Designing a minibinder for a Nitrospirota LysM domain-containing protein

A tryptophan on one of the target's strands is the landmark of this site, offering a broad aromatic face among leucines and phenylalanines. The target is a LysM domain-containing protein from Nitrospirota, possibly just one domain of it, and the binder is a 64-residue miniprotein.

Target sequence: MGTGGIYHTIQQGETTSSLAQKYGLFWETIWDHPENEQLRNLRKNHNVLFPGDKIFIPAVRIREESVITDKKHRFQRKGIPEKLNMQFLDLYGDPFANAPYTLIVDGKVSNGALDDQGWLRAPISPNAQQARIEIGESGELWALDLDVGHLDPVTELTGIQARLRNMGHYNGPVDGKDGEGLSRAIRSFRSIHGLEINSDINEAFRNKLSEVYKT

Starting binder sequence: GLAFLVVKIEDDDGEVALFMLPVRLKGSNNYQDLSPPLHNPTEEEQEEALEAGRQFLADWDASQ

The predicted pose of the binder on its target:
């Protein structure tokens, strides 16, 4: 039973949330861990910690894989036509009914209102890359910035590059060109996900990439 | 102040992702996932996430 994690000594300014982000975990995975029961009993909440506190950070290989795959802050779409279907709720599940909004897609402005259940349903260009949603007059309630760009299929190098970049394996341009940077990213992905370690782009690689990235 | 916005995004296949986004009122926003989205949550799973968010805000407010 040699696995488990590490105890970290809290430094000024650190919180469970900041540590979760650093280690690629959900903050609940850290805070609710049985090894942290005494800390939970000592502190009011997971983000009010004192320097010198000891916090257990689990070793979560599955979590690291999920964080890489789920690193996107963007709704990924394929095909045309594309639509944004977004529902806005408060923490009680109550919709922001009929709230006015401004939608800005690659600089193109449109205005509307959420429906009585809090939905924004708007067609967007199949080539849209960026969207900003301002809710309330002039964004007085909320403003969100989204990456809404297409991902090319995993059968295209650009589709592979984009997914590997979004998961943190690839730092180069999404330009459809081979290179050592892409080769290293493929080997890194294969290593983490239990494939033979090489830079081959084959069906096994594409299938695993689609599976892990969740399309 | 700090608040949470709950956003459900539905794709063309009908799959739903629920995000809990910490946001600032008055037009400043860091869109940042503090936790992974819930995928096709049941009503119970959604309510549990909302309650956790409410508790987080209560604790954060008390720490100020």
């Amino acid at each position: 039973m040699g696995t488990g994690g590490i105890y970290h000594t809290i430094q000024q300014g650190e919180t469970t949330s900041s540590l979760a982000q650093k280690y690629g975990l959900f903050w609940e995975t850290i805070w609710d861990h049985p090894e942290n029961e005494q800390l939970r009993n000592l502190r009011k909440n997971h983000n009010v910690l004192f320097p010198g506190d000891k916090i257990f950070i689990p070793a979560v290989r599955i979590r690291e894989e999920s964080v890489i795959t789920d690193k996107k802050h963007r709704f990924q779409r394929k095909g045309i036509p594309e639509k944004l279907n977004m529902q806005f709720l408060d923490l009680y599940g109550d919709p922001f009914a009929n709230a006015p909004y401004t939608l800005i897609v690659d600089g193109k402005v449109s205005n509307g209102a959420l429906d009585d259940q809090g939905w924004l349903r708007a067609p967007i260009s199949p080539n849209a890359q960026q969207a900003r949603i301002e809710i309330g007059e002039s964004g007085e309630l909320w403003a969100l910035d989204l990456d809404v760009g297409h991902l090319d299929p995993v059968t295209e190098l650009t589709g592979i590059q984009a997914r590997l970049r979004n998961m943190g394996h690839y730092n180069g341009p999404v330009d459809g060109k081979d290179g050592e940077g892409l080769s290293r990213a493929i080997r890194s992905f294969r290593s983490i996900h239990g494939l033979e370690i090489n830079s081959d782009i084959n069906e096994a690689f594409r299938n695993k990439l689609s599976e892990v990235y969740k399309t | 102040g700090l608040a949470f916005l709950v956003v459900k995004i539905e794709d063309d296949d009908g799959e739903v992702a629920l995000f809990m986004l910490p946001v600032r009122l008055k037009g400043s926003n860091n869109y940042q996932d503090l936790s992974p989205p819930l995928h096709n949550p049941t009503e119970e799973e959604q309510e549990e996430a909302l309650e956790a968010g409410r508790q987080f805000l209560a604790d954060w407010d008390a720490s100020q």

All structures and outcomes here are computed from models of the interface, and none is measured.

In the starting model, the binder's first strand pairs with a target strand, its V6, K8 and E10 making backbone hydrogen bonds to target L89, Q87 and N85. Binder A3, L5 and V23 rest against the tryptophan, target W142, while the binder's helix covers target L91.

Swap in Y31->N and R54->I, and the binder is predicted to end up weaker, with no reliable pose. Binder Y31 has no steady target contact to lose, whereas helix residue R54 hydrogen-bonds to the backbone of target L91 and lies against L91 and Y92. Isoleucine cannot donate that side-chain bond, making it the likelier culprit, although the substitutions are not tested separately.

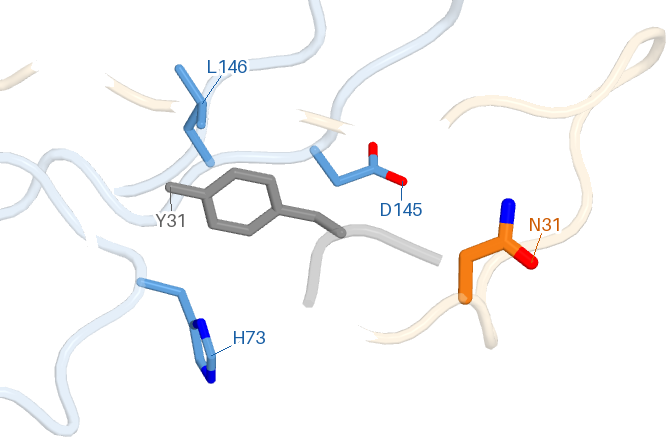
Y31->N laid onto the earlier pose near target H73, D145 and L146, with the old side chain gray, the new one orange and target residues blue. Dashes in these pictures mark polar contacts in a single prediction; the discussion ignores those that don't recur across predictions.

As a variant of the starting design, K8->V with K26->E is predicted to be about equally effective. Binder V8 gives up lysine's packing against target Q87 but keeps the backbone hydrogen bond, which needs no particular side chain. In a binder loop, K26 only grazes target E140, and glutamate finds no steady partner. The pose shifts and binder V7 leaves target M86, without evident net cost.

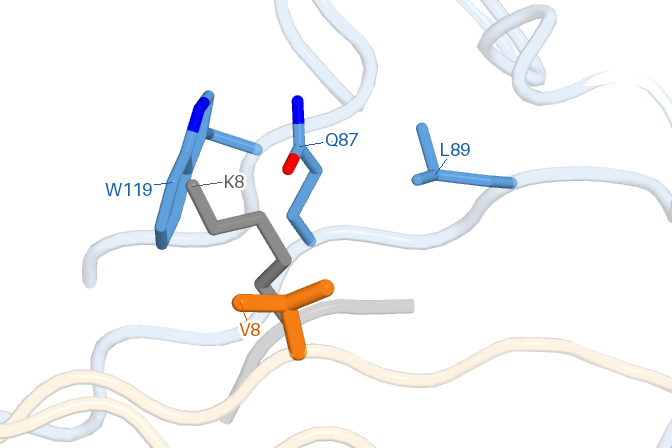
K8->V with target Q87, L89 and W119.

For the K26->I variant, modelled affinity stays level. The pose shifts, and the binder trades its faint touch on target E140 for packing against target A143. That small hydrophobic contact apparently adds little. The starting design remains the best design so far.

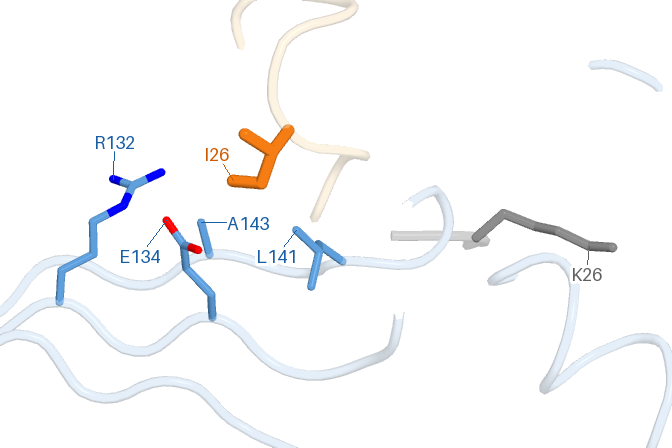
K26->I near target L141 and A143, with the old binder laid onto the new pose.

Carrying D59->Y and A62->L, the binder forms a predicted interaction that roughly matches the starting one. Neither helix position holds a steady target contact before or after, although the pose moves. Larger, greasier side chains have little to offer without a surface to bury against.

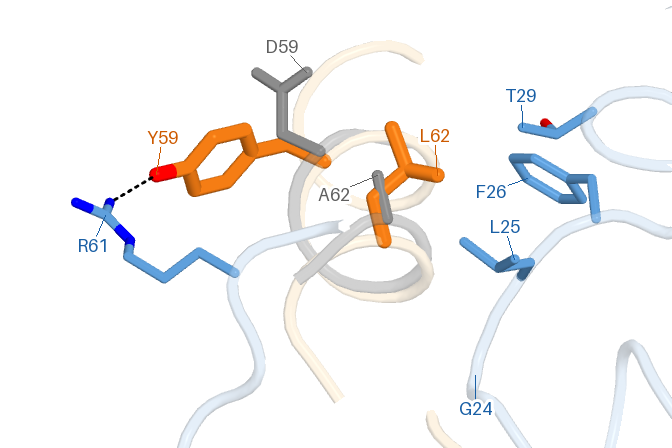
D59->Y and A62->L near target L25, F26 and R61, with the old binder laid onto the new pose.

After P36->V and R54->G, the binder is expected to bind more loosely, and its placement becomes uncertain. Loop residue P36 only brushes target D70. Glycine at binder position 54 removes the side chain that engages target L91 and Y92, and it also tends to destabilize helices. Both variants lacking this arginine fare worse, which suggests it matters, though each carries a second substitution.

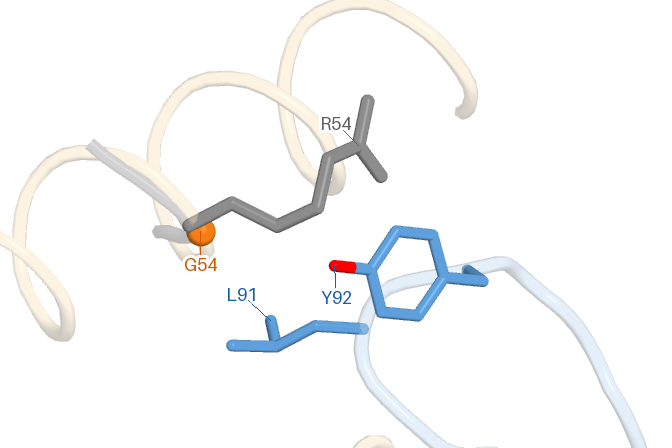
R54->G laid onto the earlier pose beside target L91 and Y92.

With Y31->H and S35->L, the binder comes out stronger in the prediction. Neither loop position steadily touches the target before or after, so direct contacts do not explain the gain. The pose shifts: binder F19 meets target K71, while binder V7 and L57 lose their packing on target M86 and L91, respectively. Both substitutions carry forward into the new best design so far.

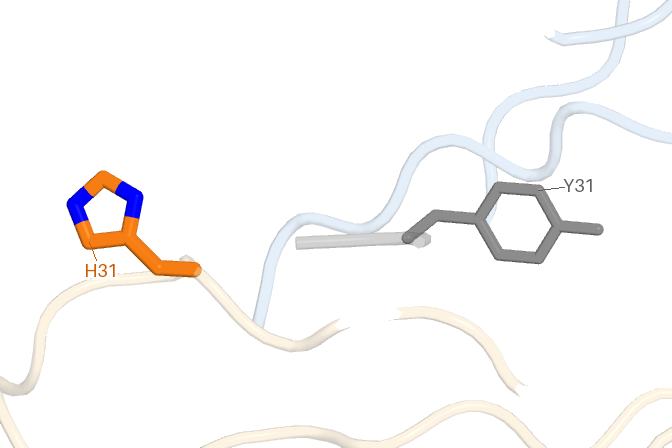
Y31->H, with the old binder laid onto the new pose and no target residue close enough to draw.

The V6->L variant is predicted to be a far weaker binder, and no dependable pose emerges. Binder V6 sits within the paired strand, hydrogen-bonding to the backbone of target L89 and packing against L89 and L91. Leucine is just as hydrophobic, but it is longer and lacks the beta branching that favors strands. It plausibly crowds this spot and disturbs the pairing.

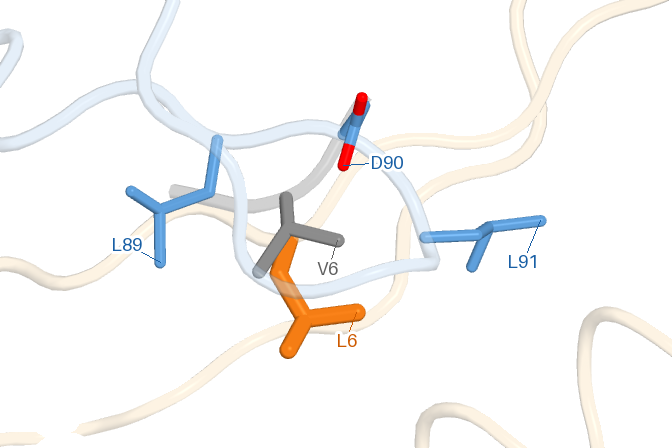
V6->L laid onto the earlier pose beside target L89, D90 and L91.

For V23->A with L57->V, computed affinity holds about level. On the binder's second strand, A23 still touches target W142 and adds target V67, while helix position 57 skims target L91 with either side chain. As the pose shifts, binder F19 moves from target K71 to F75, binder A17 also meets F75, and binder L21 reaches target H73. These extra contacts bring no clear advantage.

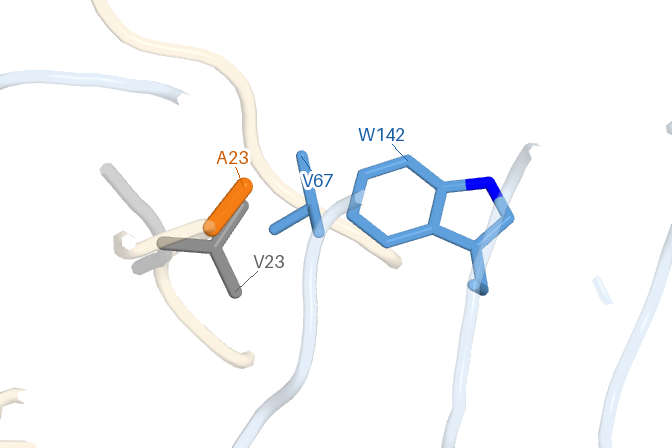
V23->A near target V67 and W142, with the old binder laid onto the new pose.

Carrying P22->F and L57->K, the binder forms a far stronger predicted interaction. Binder P22 has no steady target contact, but phenylalanine at this second-strand position packs against target H73, W142 and L144. Its ring suits that aromatic and aliphatic patch, and removing proline restores a backbone NH, which may help the strand. Binder K57 packs on target L91, presumably through its hydrocarbon stem, where leucine hardly reaches. The whole pose is different, so neither substitution can take sole credit. This becomes the best design so far.

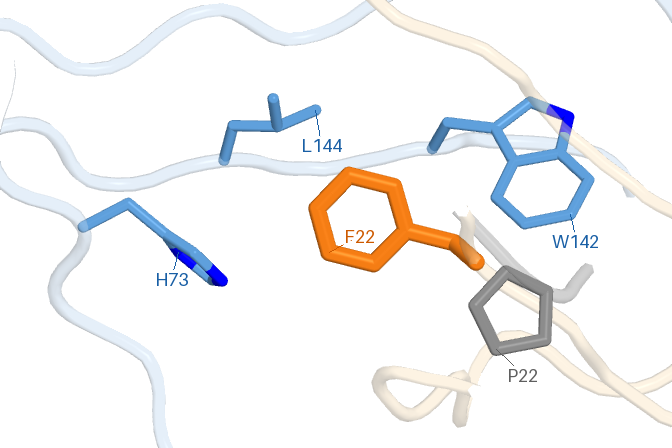
P22->F with target H73, W142 and L144, the old binder laid onto the new pose.

After D59->F, the binder is expected to bind much as before. In the current pose, binder D59 only grazes target G5 and I6, and phenylalanine makes no steady contact. Like tyrosine earlier, an aromatic ring here finds no lasting partner.

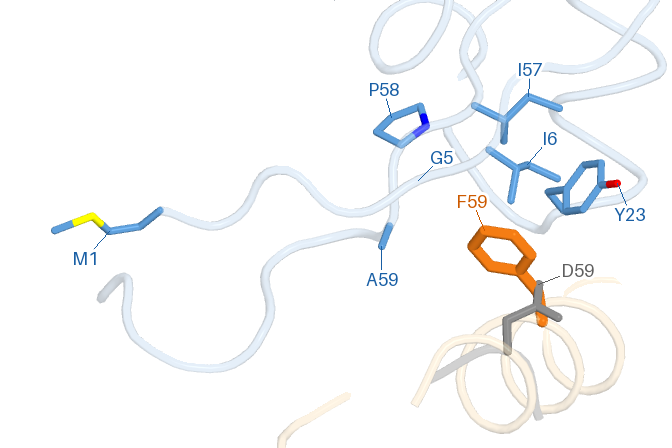
D59->F near target G5, I6 and Y23.

Swap in L18->Q, and the modelled binder ends up stronger. Binder L18, on the second strand, packs against target F75. Glutamine keeps that contact and adds a hydrogen bond to the backbone of target R74, although binder H39 loses its packing on R74. The gain probably comes from a side chain that can both lie against a ring and satisfy a backbone polar group. Q18 joins the best design so far.

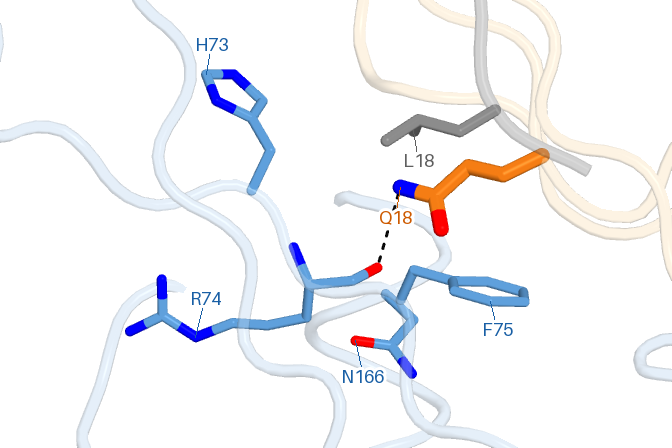
L18->Q with target H73, R74, F75 and N166.

As a variant of that design, F22->S with F56->T is predicted to be far weaker, with no trustworthy pose. Serine is too small and polar to replace the binder's ring against target H73, W142 and L144, which is the likeliest explanation. Binder F56 has no steady target contact, but threonine there could also unsettle the helix.

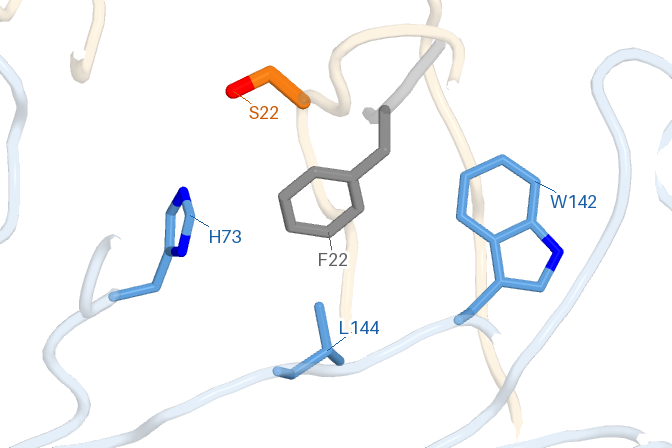
F22->S laid onto the earlier pose beside target H73, W142 and L144.

For D33->F with L35->Q, predicted affinity is essentially unchanged. Binder D33 forms a salt bridge with target K71 and both hydrogen-bonds to and packs against target H73. Phenylalanine keeps none of this, and binder position 35 stays out of contact. Polar contacts from a loop may be worth little once the cost of shedding water is paid.

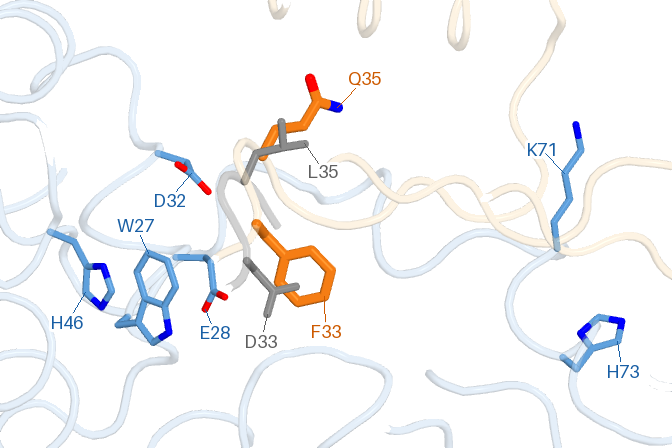
D33->F and L35->Q with nearby target residues including W27, K71 and H73.

Carrying K8->V and P36->V, the binder is predicted to match the best design so far. Binder V8 again keeps the backbone bond to target Q87, this time giving up packing on target L89. Binder V36, unlike the proline, reaches target V60 and I62. In the shifted pose, binder H31 meets target F26, and binder Q32 packs on target W142 and bonds to the A143 backbone. Meanwhile binder Q18 loses target R74 and F75, and binder F22 loses target H73. Gains and losses seem to cancel.

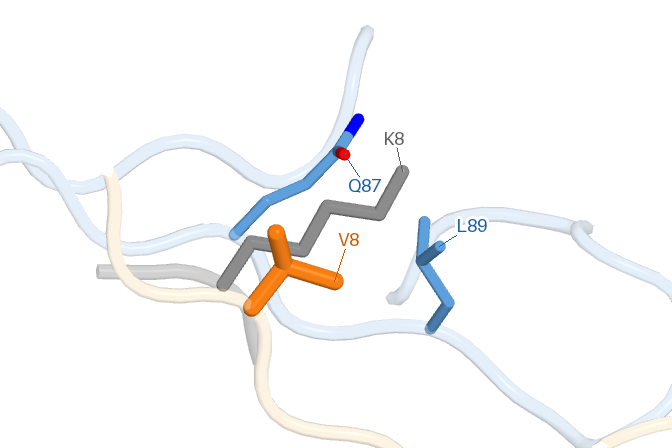
K8->V beside target Q87 and L89.

After E48->D and F56->L, the binder is expected to bind about as before. Neither helix position steadily contacts the target with either side chain, and binder D12 slips off target P81 without apparent penalty. Tolerance of leucine at binder position 56 points toward F22->S as the cause of the earlier loss, though leucine is a milder replacement than threonine.

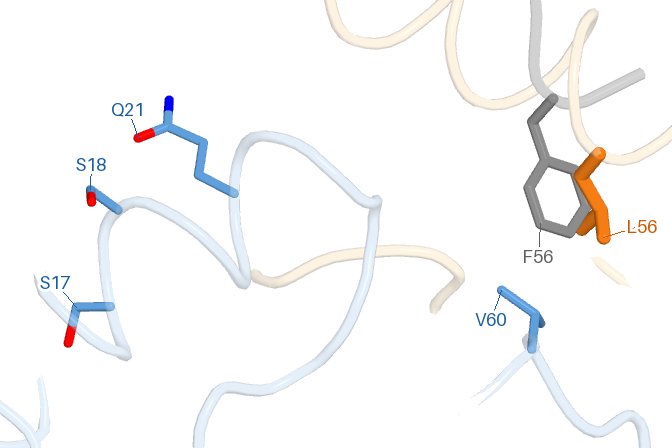
F56->L near target S17, S18, Q21 and V60.

The best design overall carries L18->Q, P22->F, Y31->H, S35->L and L57->K. It is predicted to bind far better than the start, with a confidently modelled interface.

Final binder sequence: GLAFLVVKIEDDDGEVAQFMLFVRLKGSNNHQDLLPPLHNPTEEEQEEALEAGRQFKADWDASQ

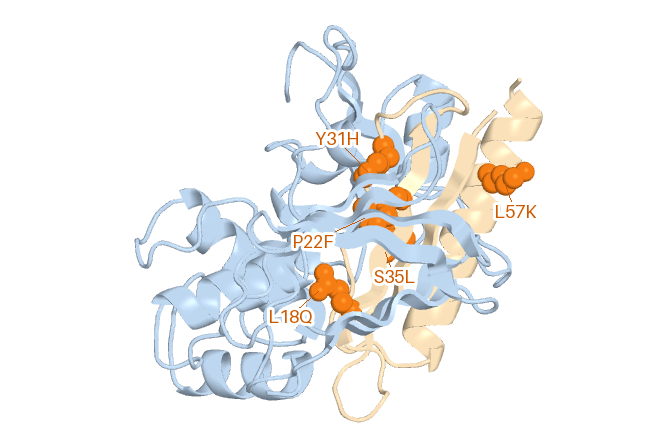
The final complex, with the target pale blue, the binder pale orange and side chains that differ from the start shown as orange spheres.

The predictions favor a binder strand paired with target N85, Q87 and L89, with valine at binder position 6 and hydrophobic residues at 5, 7 and 9 covering target F75, M86, F88, F96, W142 and L144. On the second strand, they favor an aromatic ring at binder position 22 against target H73, W142 and L144, and glutamine at 18 to reach the target's R74 backbone while resting on F75. On the helix, they favor arginine at binder position 54 against target L91 and Y92, with lysine at 57 a plausible support. Binder positions 8, 26, 33 and 59 appear forgiving, and adding hydrophobic bulk at the last three brings no predicted gain. The models argue against leucine at binder position 6 and, less directly, against a small polar residue at 22 or the loss of arginine at 54.